# Reading the interface between a minibinder and a reductase activating protein

The target is the anaerobic ribonucleoside-triphosphate reductase activating protein of Enterocloster bolteae, or possibly one domain of it.

Target sequence: MLLFHDAGVSVEGVPGHKTLCFYLTGCLNHCKNCHYPELRDSKYGECLKDKFYHIVELYIDYISCVAFMGEGTIQDRDELISYAKYVQDRGLKNCLYCGRNVRIEEWMSVFDYIKTGAYIEKAGPLTKSGTNQRMFYKDGSSYVDITYRFWNA

The binder is a helical miniprotein of 74 residues.

Starting sequence: MSELISKLERAIKALEDGDEKEFKRLAYELADENEGAKYAALKFFVENYKWSRKEIHPPFKAGLEKLIEIAEAQ

Structure prediction before any mutation:
């Protein structure tokens, strides 16, 4: 199941949107690796399923997009897809921030916006033109690279 | 019908005035008297968030304004 440690609005994370961002923690399969909580953030994360729909409703008249900052594991995928569909059914755009250096995968097709690529300090953040990260927007049935929108203020 | 709109307007004023006690009272009343996801979310906020998280006040105001808009359209 998906866990999150915070939710809040960003105007920078998805170009042209006020975006409600859910900051996901690791998956439940990795919670056994939290045997050393003193070496981590004091925040353990909360079960997203218990709060997601209420939180979206709190923000829905203020935002135009919902983003998931992280993806959990393969076991969490159906849950994540269900949230992305719910967001679209409510008339909002959705976005995935994937931290892996991958091409867009078939399961990601539910997302209107997809960010790929790990943060690499030498390459810089999305706002720097040297970045390895890419932002894609689904235009019809295909994804178009729109990363340049972060570089032009 | 103006009773609902009046209560929503008072909730917005309480939010704008920083009147936590009055806002919470009105939020519970609105949630108890009405059905729907937006009214349930008011109760959820009161029960799960600290008032000191001021960044969530603009979303609440937008939600209450939307409820007034819906009520006026009926």
């Amino acid at each position: 199941m998906l866990l999150f440690h915070d939710a809040g609005v960003s105007v920078e994370g998805v170009p042209g949107h006020k975006t409600l961002c859910f900051y996901l923690t690791g998956c439940l399969n990795h919670c056994k690796n939290c045997h050393y909580p003193e070496l981590r953030d004091s925040k353990y994360g909360e079960c997203l399923k218990d709060k997601f729909y209420h939180i979206v409703e709190l923000y829905i008249d203020y935002i135009s997009c919902v983003a998931f900052m992280g993806e959990g594991t393969i076991q969490d995928r159906d849950e994540l897809i269900s949230y992305a569909k719910y967001v679209q059914d409510r008339g909002l755009k959705n976005c995935l921030y994937c931290g892996r250096n991958v091409r867009i995968e078939e399961w990601m097709s539910v997302f209107d916006y997809i960010k790929t690529g790990a943060y690499i300090e030498k390459a810089g953040p999305l706002t720097k033109s040297g970045t390895n990260q890419r932002m894609f927007y689904k235009d019809g049935s295909s994804y178009v690279d729109i990363t340049y929108r972060f570089w032009n203020a | 019908m103006s009773e609902l709109i009046s209560k929503l307007e008072r909730a917005i004023k309480a939010l704008e005035d920083g009147d936590e006690k009055e806002f919470k009272r009105l939020a519970y009343e609105l949630a108890d008297e009405n059905e729907g996801a937006k009214y349930a979310a008011l109760k959820f906020f009161v029960e799960n968030y600290k008032w000191s998280r001021k960044e969530i006040h603009p979303p609440f105001k937008a939600g209450l304004e939307k409820l007034i808009e819906i009520a006026e359209a009926q």

The site on the target centres on a helix carrying K51, H54, I55, E57, L58 and Y59, and continues into a loop with D61 and Y62. Target D6 and R90 lie nearby. The surface therefore mixes aliphatic and aromatic side chains, which suit nonpolar partners, with charged groups available for salt bridges.

In the starting binder, helix 3 presents A37, K38, A41 and F44, while helix 4 presents I56, P58, P59, F60, A62 and K66. The loop between them contributes Y49 and R53.

Each round makes one or more substitutions in the best design so far, called the reference, and compares the variant with it. All structures and outcomes here are computed predictions rather than measurements.

## Round 1: A37K+A62D+G63K

Should A37K+A62D+G63K be adopted, the target is predicted to be held far more weakly. In the reference, binder A37 rests against target E57, binder A62 against target D61 and Y62, and binder G63 just grazes target D61. The variant cannot be placed reliably, so its contacts are unknown. An aspartate at binder position 62 might repel target D61, but either new lysine could also be responsible. The starting design remains the reference.

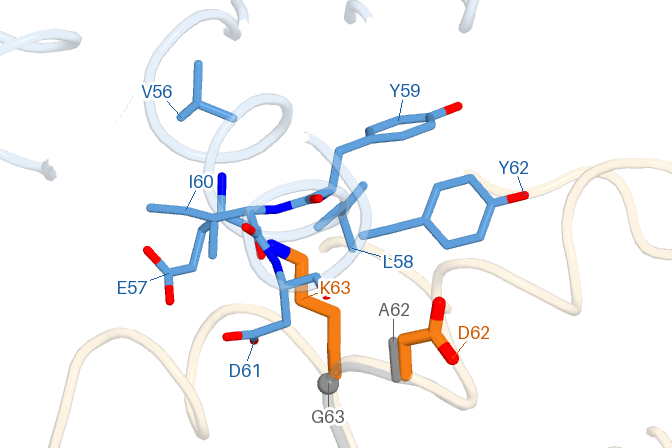
G63K and A62D laid onto the reference pose near target E57, D61 and Y62, with old side chains gray, new ones orange and target residues blue. The close-ups each come from a single predicted structure, whose polar contacts are dashed; a bond that most other predictions lack is treated as absent in the text.

## Round 2: F45H+R53M+A62V

Predicted binding after F45H+R53M+A62V is sharply reduced, and the reference stands. Methionine cannot keep the salt bridge from binder R53 to target D6, histidine is more polar than the phenylalanine brushing target L58, and valine adds a branch beside target D61 and Y62. With no dependable model of the complex, these possible costs cannot be separated.

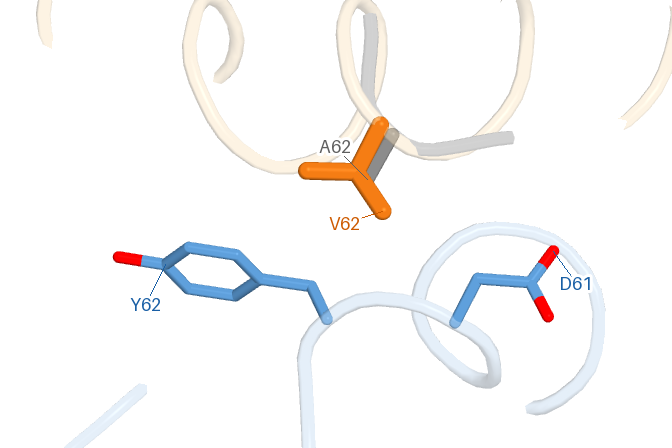
A62V on the binder, beside target D61 and Y62.

## Round 3: F44L+R53K

The F44L+R53K variant's modelled affinity seems far lower than that of the reference, so neither substitution is kept. Binder F44 spreads its ring across target K51, H54, I55 and L58. Leucine is also hydrophobic but has a different shape, while lysine keeps arginine's charge near target D6 with a shorter reach. No convincing bound arrangement emerges, a reminder that conservative substitutions can be costly.

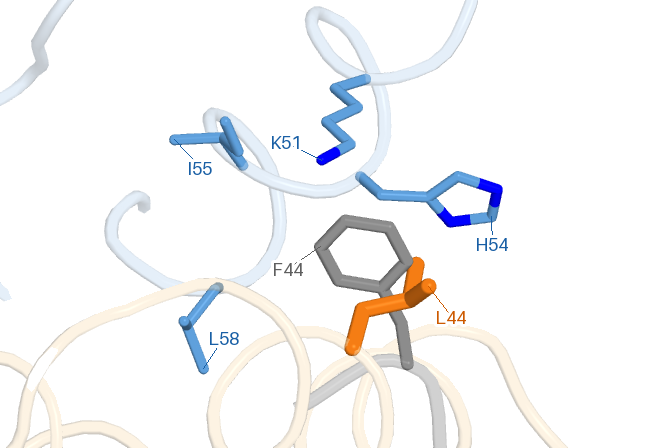
F44L on the binder, with target K51, H54, I55 and L58.

## Round 4: A41M+A62G

With A41M+A62G in place, the binder is expected to hold the target much more loosely. Both alanines sit directly against the target, binder A41 on E57 and L58 of its helix and binder A62 on D61 and Y62 of its loop. Methionine adds a long, flexible chain, and glycine removes a contacting methyl group and may loosen helix 4. The variant's position is too uncertain to tell which matters, and it is set aside.

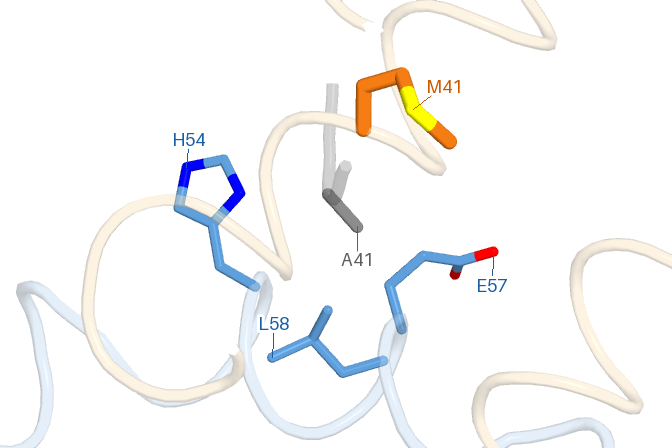
A41M overlaid on the reference pose, near target H54, E57 and L58.

## Round 5: K38M+F44L+P58K

After K38M+F44L+P58K, computed binding is greatly reduced, leaving the reference unchanged. Binder K38 forms salt bridges with target E57 and D61, which methionine cannot do, and binder P58 offers target Y62 a compact ring that lysine lacks. The variant has no trustworthy pose. F44L again appears in a poor combination, but its own effect is not isolated.

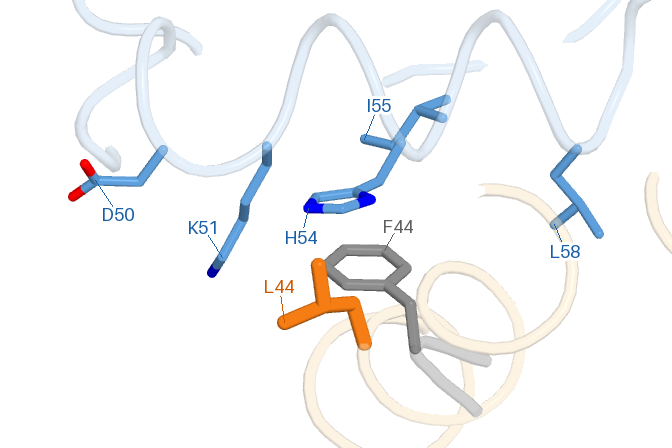
F44L on the binder, among target D50, K51, H54, I55 and L58.

## Round 6: A37T

Compared with the reference, A37T appears to have far lower predicted affinity, and it is dropped. Here a single substitution is responsible. The methyl group of binder A37 lies against target E57, whereas the threonine variant finds no well-defined placement. One inference is that a polar side chain branching close to the backbone fits this spot poorly.

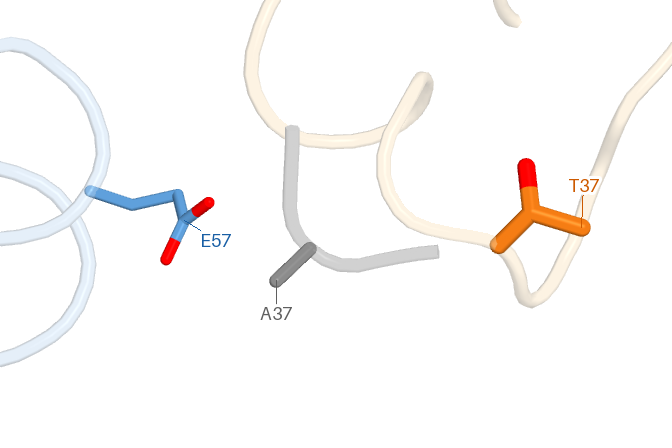
A37T superimposed on the reference pose, next to target E57.

## Round 7: F45Y+R53Q

Should F45Y+R53Q be adopted, the target is expected to be held about equally tightly. Binder Y45 skims target L58 just as phenylalanine does. Binder Q53 gives up the salt bridge to target D6 and finds no lasting partner. That bridge thus seems dispensable, perhaps because water competes well for charges at the edge of an interface. The reference stays as it is.

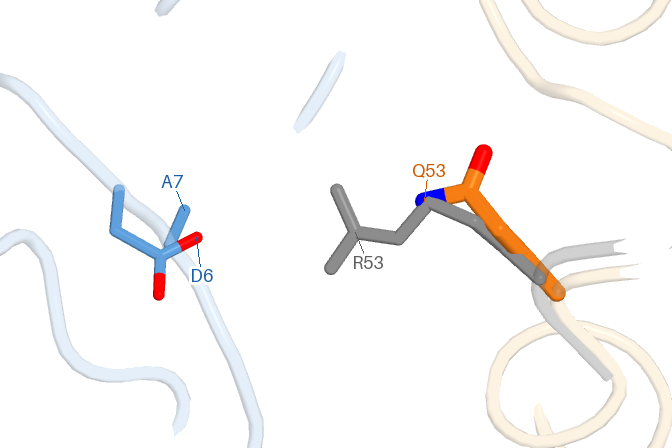
R53Q on the binder, near target D6 and A7.

## Round 8: K38R

Predicted binding after K38R is greatly improved, and this variant becomes the reference. Binder K38 lies along target E57 and pairs with both that residue and target D61. Binder R38 keeps only the bridge to D61 and approaches the like charge of target R90. Binder F44 also loses its contact with target L58.

These contacts do not explain the gain. Arginine's flat guanidinium group may pair with the aspartate in a better geometry, but that is conjecture.

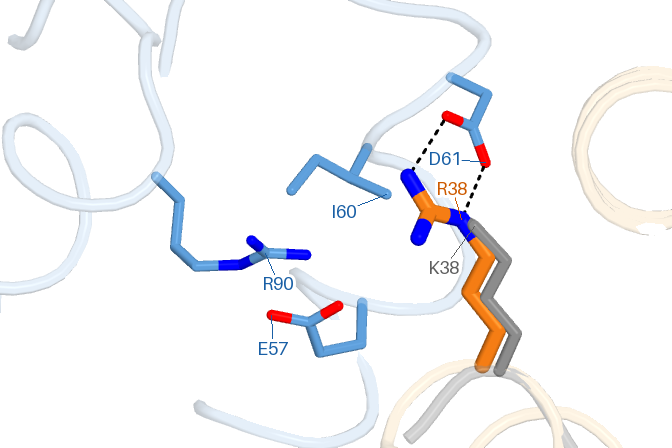
K38R on the binder, with target E57, I60, D61 and R90.

## Round 9: F44S+P59L

The F44S+P59L variant's computed affinity looks far lower than that of the new reference, and it is not retained. Binder F44 now meets target K51 and H54, while binder P59 nestles against target Y59 and Y62. Serine removes nonpolar surface, and leucine replaces a rigid ring that suits aromatic faces. Either could contribute, but no reliable complex is available to show how.

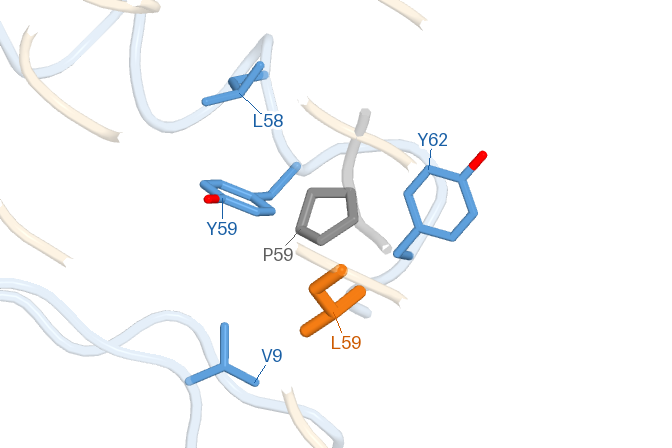
P59L on the binder, with target V9, L58, Y59 and Y62.

## Round 10: F44A+I56M+F60L

With F44A+I56M+F60L adopted, the target is predicted to be held more tightly, so all three enter the reference. Binder A44 keeps contact with target H54 but loses target K51. Binder M56 settles against target Y59, which isoleucine scarcely reaches, and binder L60 preserves the contact with target L58.

Binder Y49 also gains a hydrogen bond and close packing with target H54, possibly using space vacated by the ring at binder position 44. This rearrangement and methionine's longer reach are both plausible contributors, and no one substitution can take the credit.

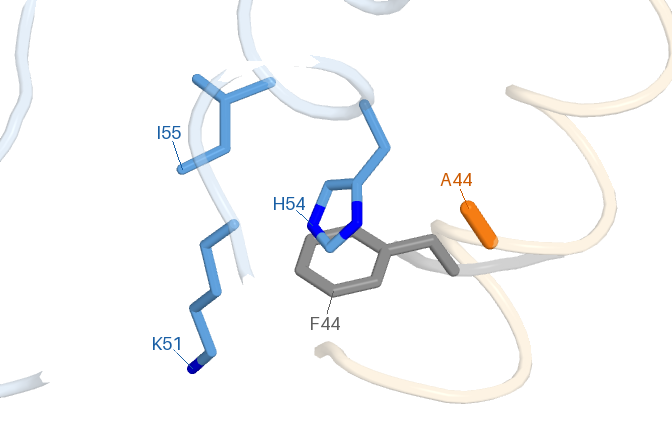
F44A on the binder, facing target K51, H54 and I55.

## Round 11: P59R+A62M+G63M

Modelled binding after P59R+A62M+G63M falls steeply, and the reference is kept. Binder P59, A62 and G63 are compact residues facing the patch formed by target Y59, D61 and Y62. Lengthening all of them together may crowd this side of helix 4, although the variant docks too uncertainly to confirm it.

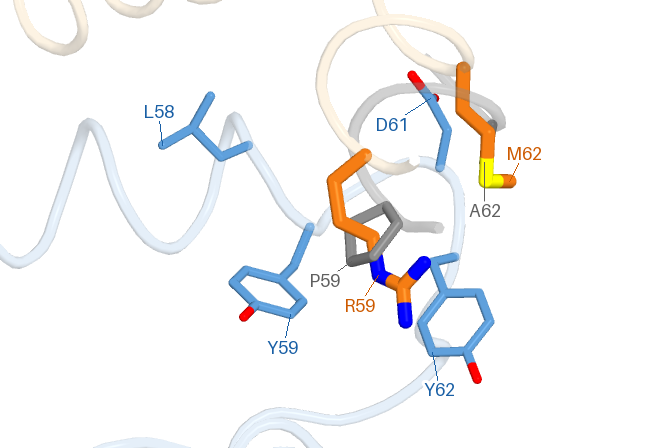
P59R and A62M on the binder, with target L58, Y59, D61 and Y62.

## Round 12: F45D

Seemingly, the F45D variant's predicted affinity is far below that of the reference, so phenylalanine stays. In this reference, binder F45 sits against target L58, whereas the variant has no credible bound position. Aspartate probably pays to shed water beside a leucine that offers its charge nothing in return. The tolerance of tyrosine in round 7 fits a preference for a large, mostly nonpolar ring.

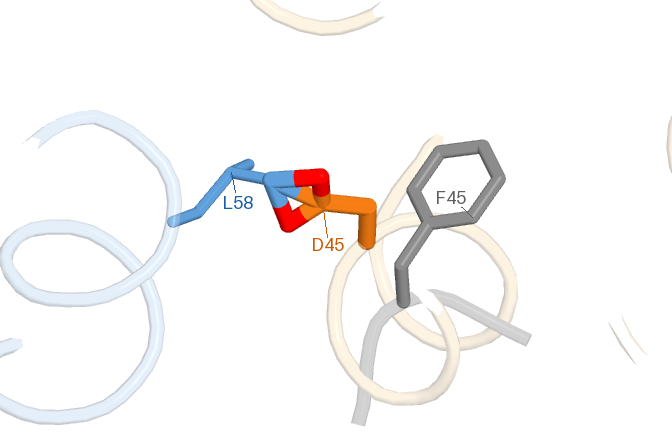
F45D on the binder, beside target L58.

## Round 13: A37P+A44F

Should A37P+A44F be adopted, a tighter hold on the target is predicted, and the pair is carried forward. Binder P37 touches target E57 as alanine does. The restored binder F44 covers target K51, H54, I55 and L58, and binder M56 now reaches target L58 too. In exchange, binder Y49 loses its hydrogen bond and packing with target H54, and binder L60 leaves target L58.

The ring's broad coverage may outweigh those losses, or proline may help by restricting the local backbone. Round 10 should therefore not be read as evidence that alanine is preferable at binder position 44.

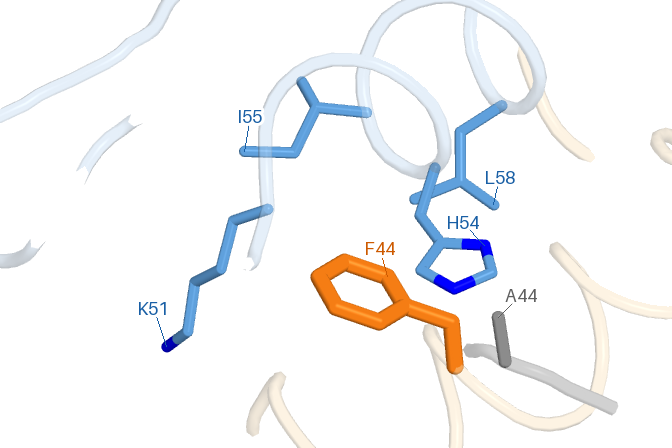
A44F on the binder, with target K51, H54, I55 and L58.

## Round 14: A41I

Computed binding after A41I is essentially unchanged, and the reference keeps alanine. Binder I41 adds target H54 to its contacts with target E57 and L58. Elsewhere, binder N48 meets target K51, binder R53 bridges to target D6, and binder L60 regains target L58, while binder F44 and Y49 both lose that leucine. The larger side chain seems to redistribute the packing without improving it.

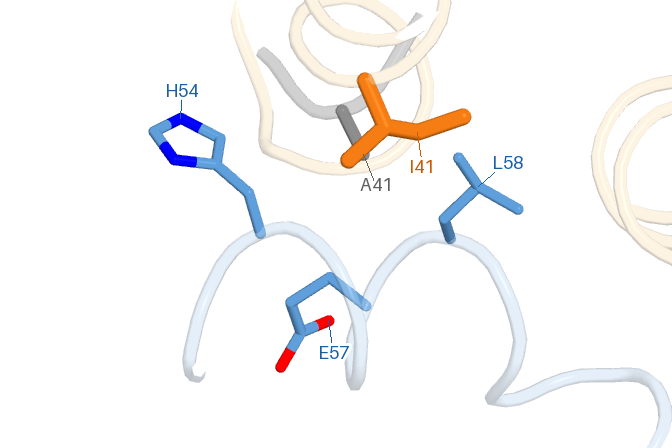
A41I on the binder, near target H54, E57 and L58.

## Round 15: N48I+P59V+A62F

The modelled affinity of N48I+P59V+A62F appears much lower than that of the reference, and the variant is discarded. Binder N48 only brushes target K51, whereas binder P59 and A62 both lie against target Y62. Valine and a bulky phenylalanine might disturb that closer fit, but without a reliable pose the cause remains open.

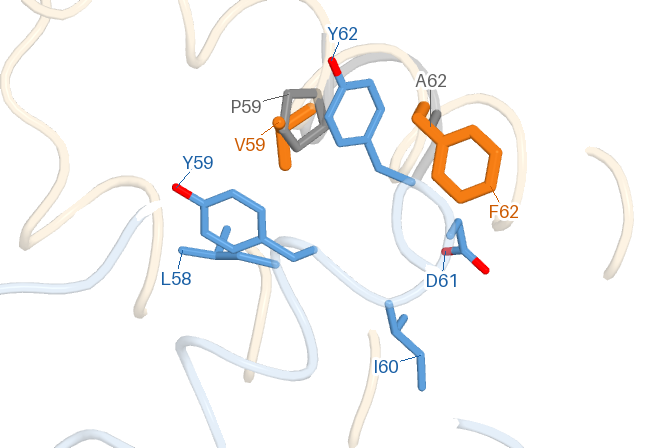
P59V and A62F laid onto the reference pose, near target L58, Y59, D61 and Y62.

## Round 16: P59I+A62M

With P59I+A62M, the target is expected to be held about as tightly as before, so the reference stands. Binder I59 keeps the contacts with target Y59 and Y62, and binder M62 those with target D61 and Y62, although binder P58 loses target Y62. Both positions can evidently accept certain larger side chains, so size alone cannot explain the earlier losses involving them.

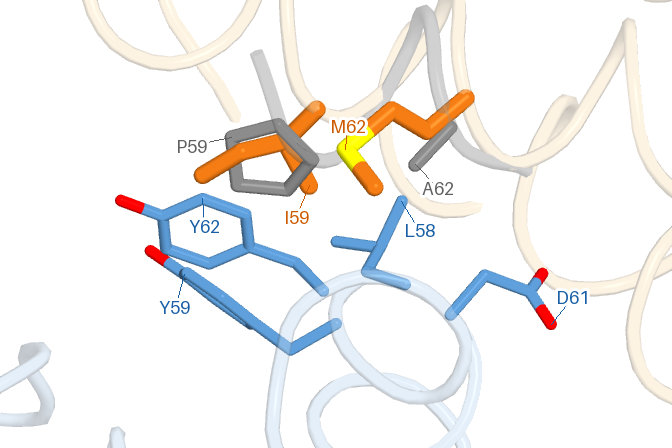
P59I and A62M on the binder, with target L58, Y59, D61 and Y62.

## The resulting design: A37P+K38R+I56M+F60L

The best design overall is the reference from round 13. Its interface is modelled with confidence, and its predicted binding is far better than that of the start.

Final sequence: MSELISKLERAIKALEDGDEKEFKRLAYELADENEGPRYAALKFFVENYKWSRKEMHPPLKAGLEKLIEIAEAQ

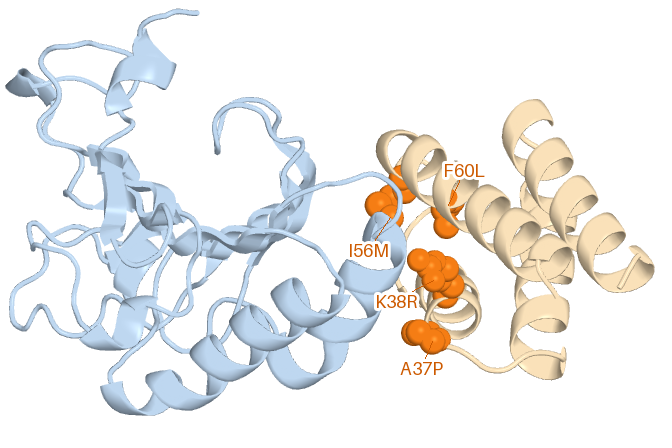
The whole complex, with the target pale blue, the binder pale orange and the side chains of A37P, K38R, I56M and F60L as orange spheres.

## What this target wants from a binder

The predictions favor a nonpolar face over the target helix, flanked by a positive charge at target D61. Arginine at binder position 38 is the best-supported choice, since it gives a large predicted gain alone. Aromatic residues at binder positions 44, 45 and 49 gather around target L58, with alanine or isoleucine at binder position 41. Binder position 37 accepts alanine or proline against target E57.

On helix 4, the favored design places methionine at 56 against target L58 and Y59, and binder P58, P59 and A62 around target Y62, while binder K66 adjoins target D61. Binder M56 and L60 are supported only as part of a combination, and binder I59 with M62 is a comparable alternative to P59 with A62. A salt bridge to target D6 appears optional.

The predictions argue most directly against threonine at binder position 37 and aspartate at 45. With less certainty, because the evidence comes from combinations, they also discourage leucine or serine at binder position 44, charged residues at 58, 59 or 62, and long side chains at 63.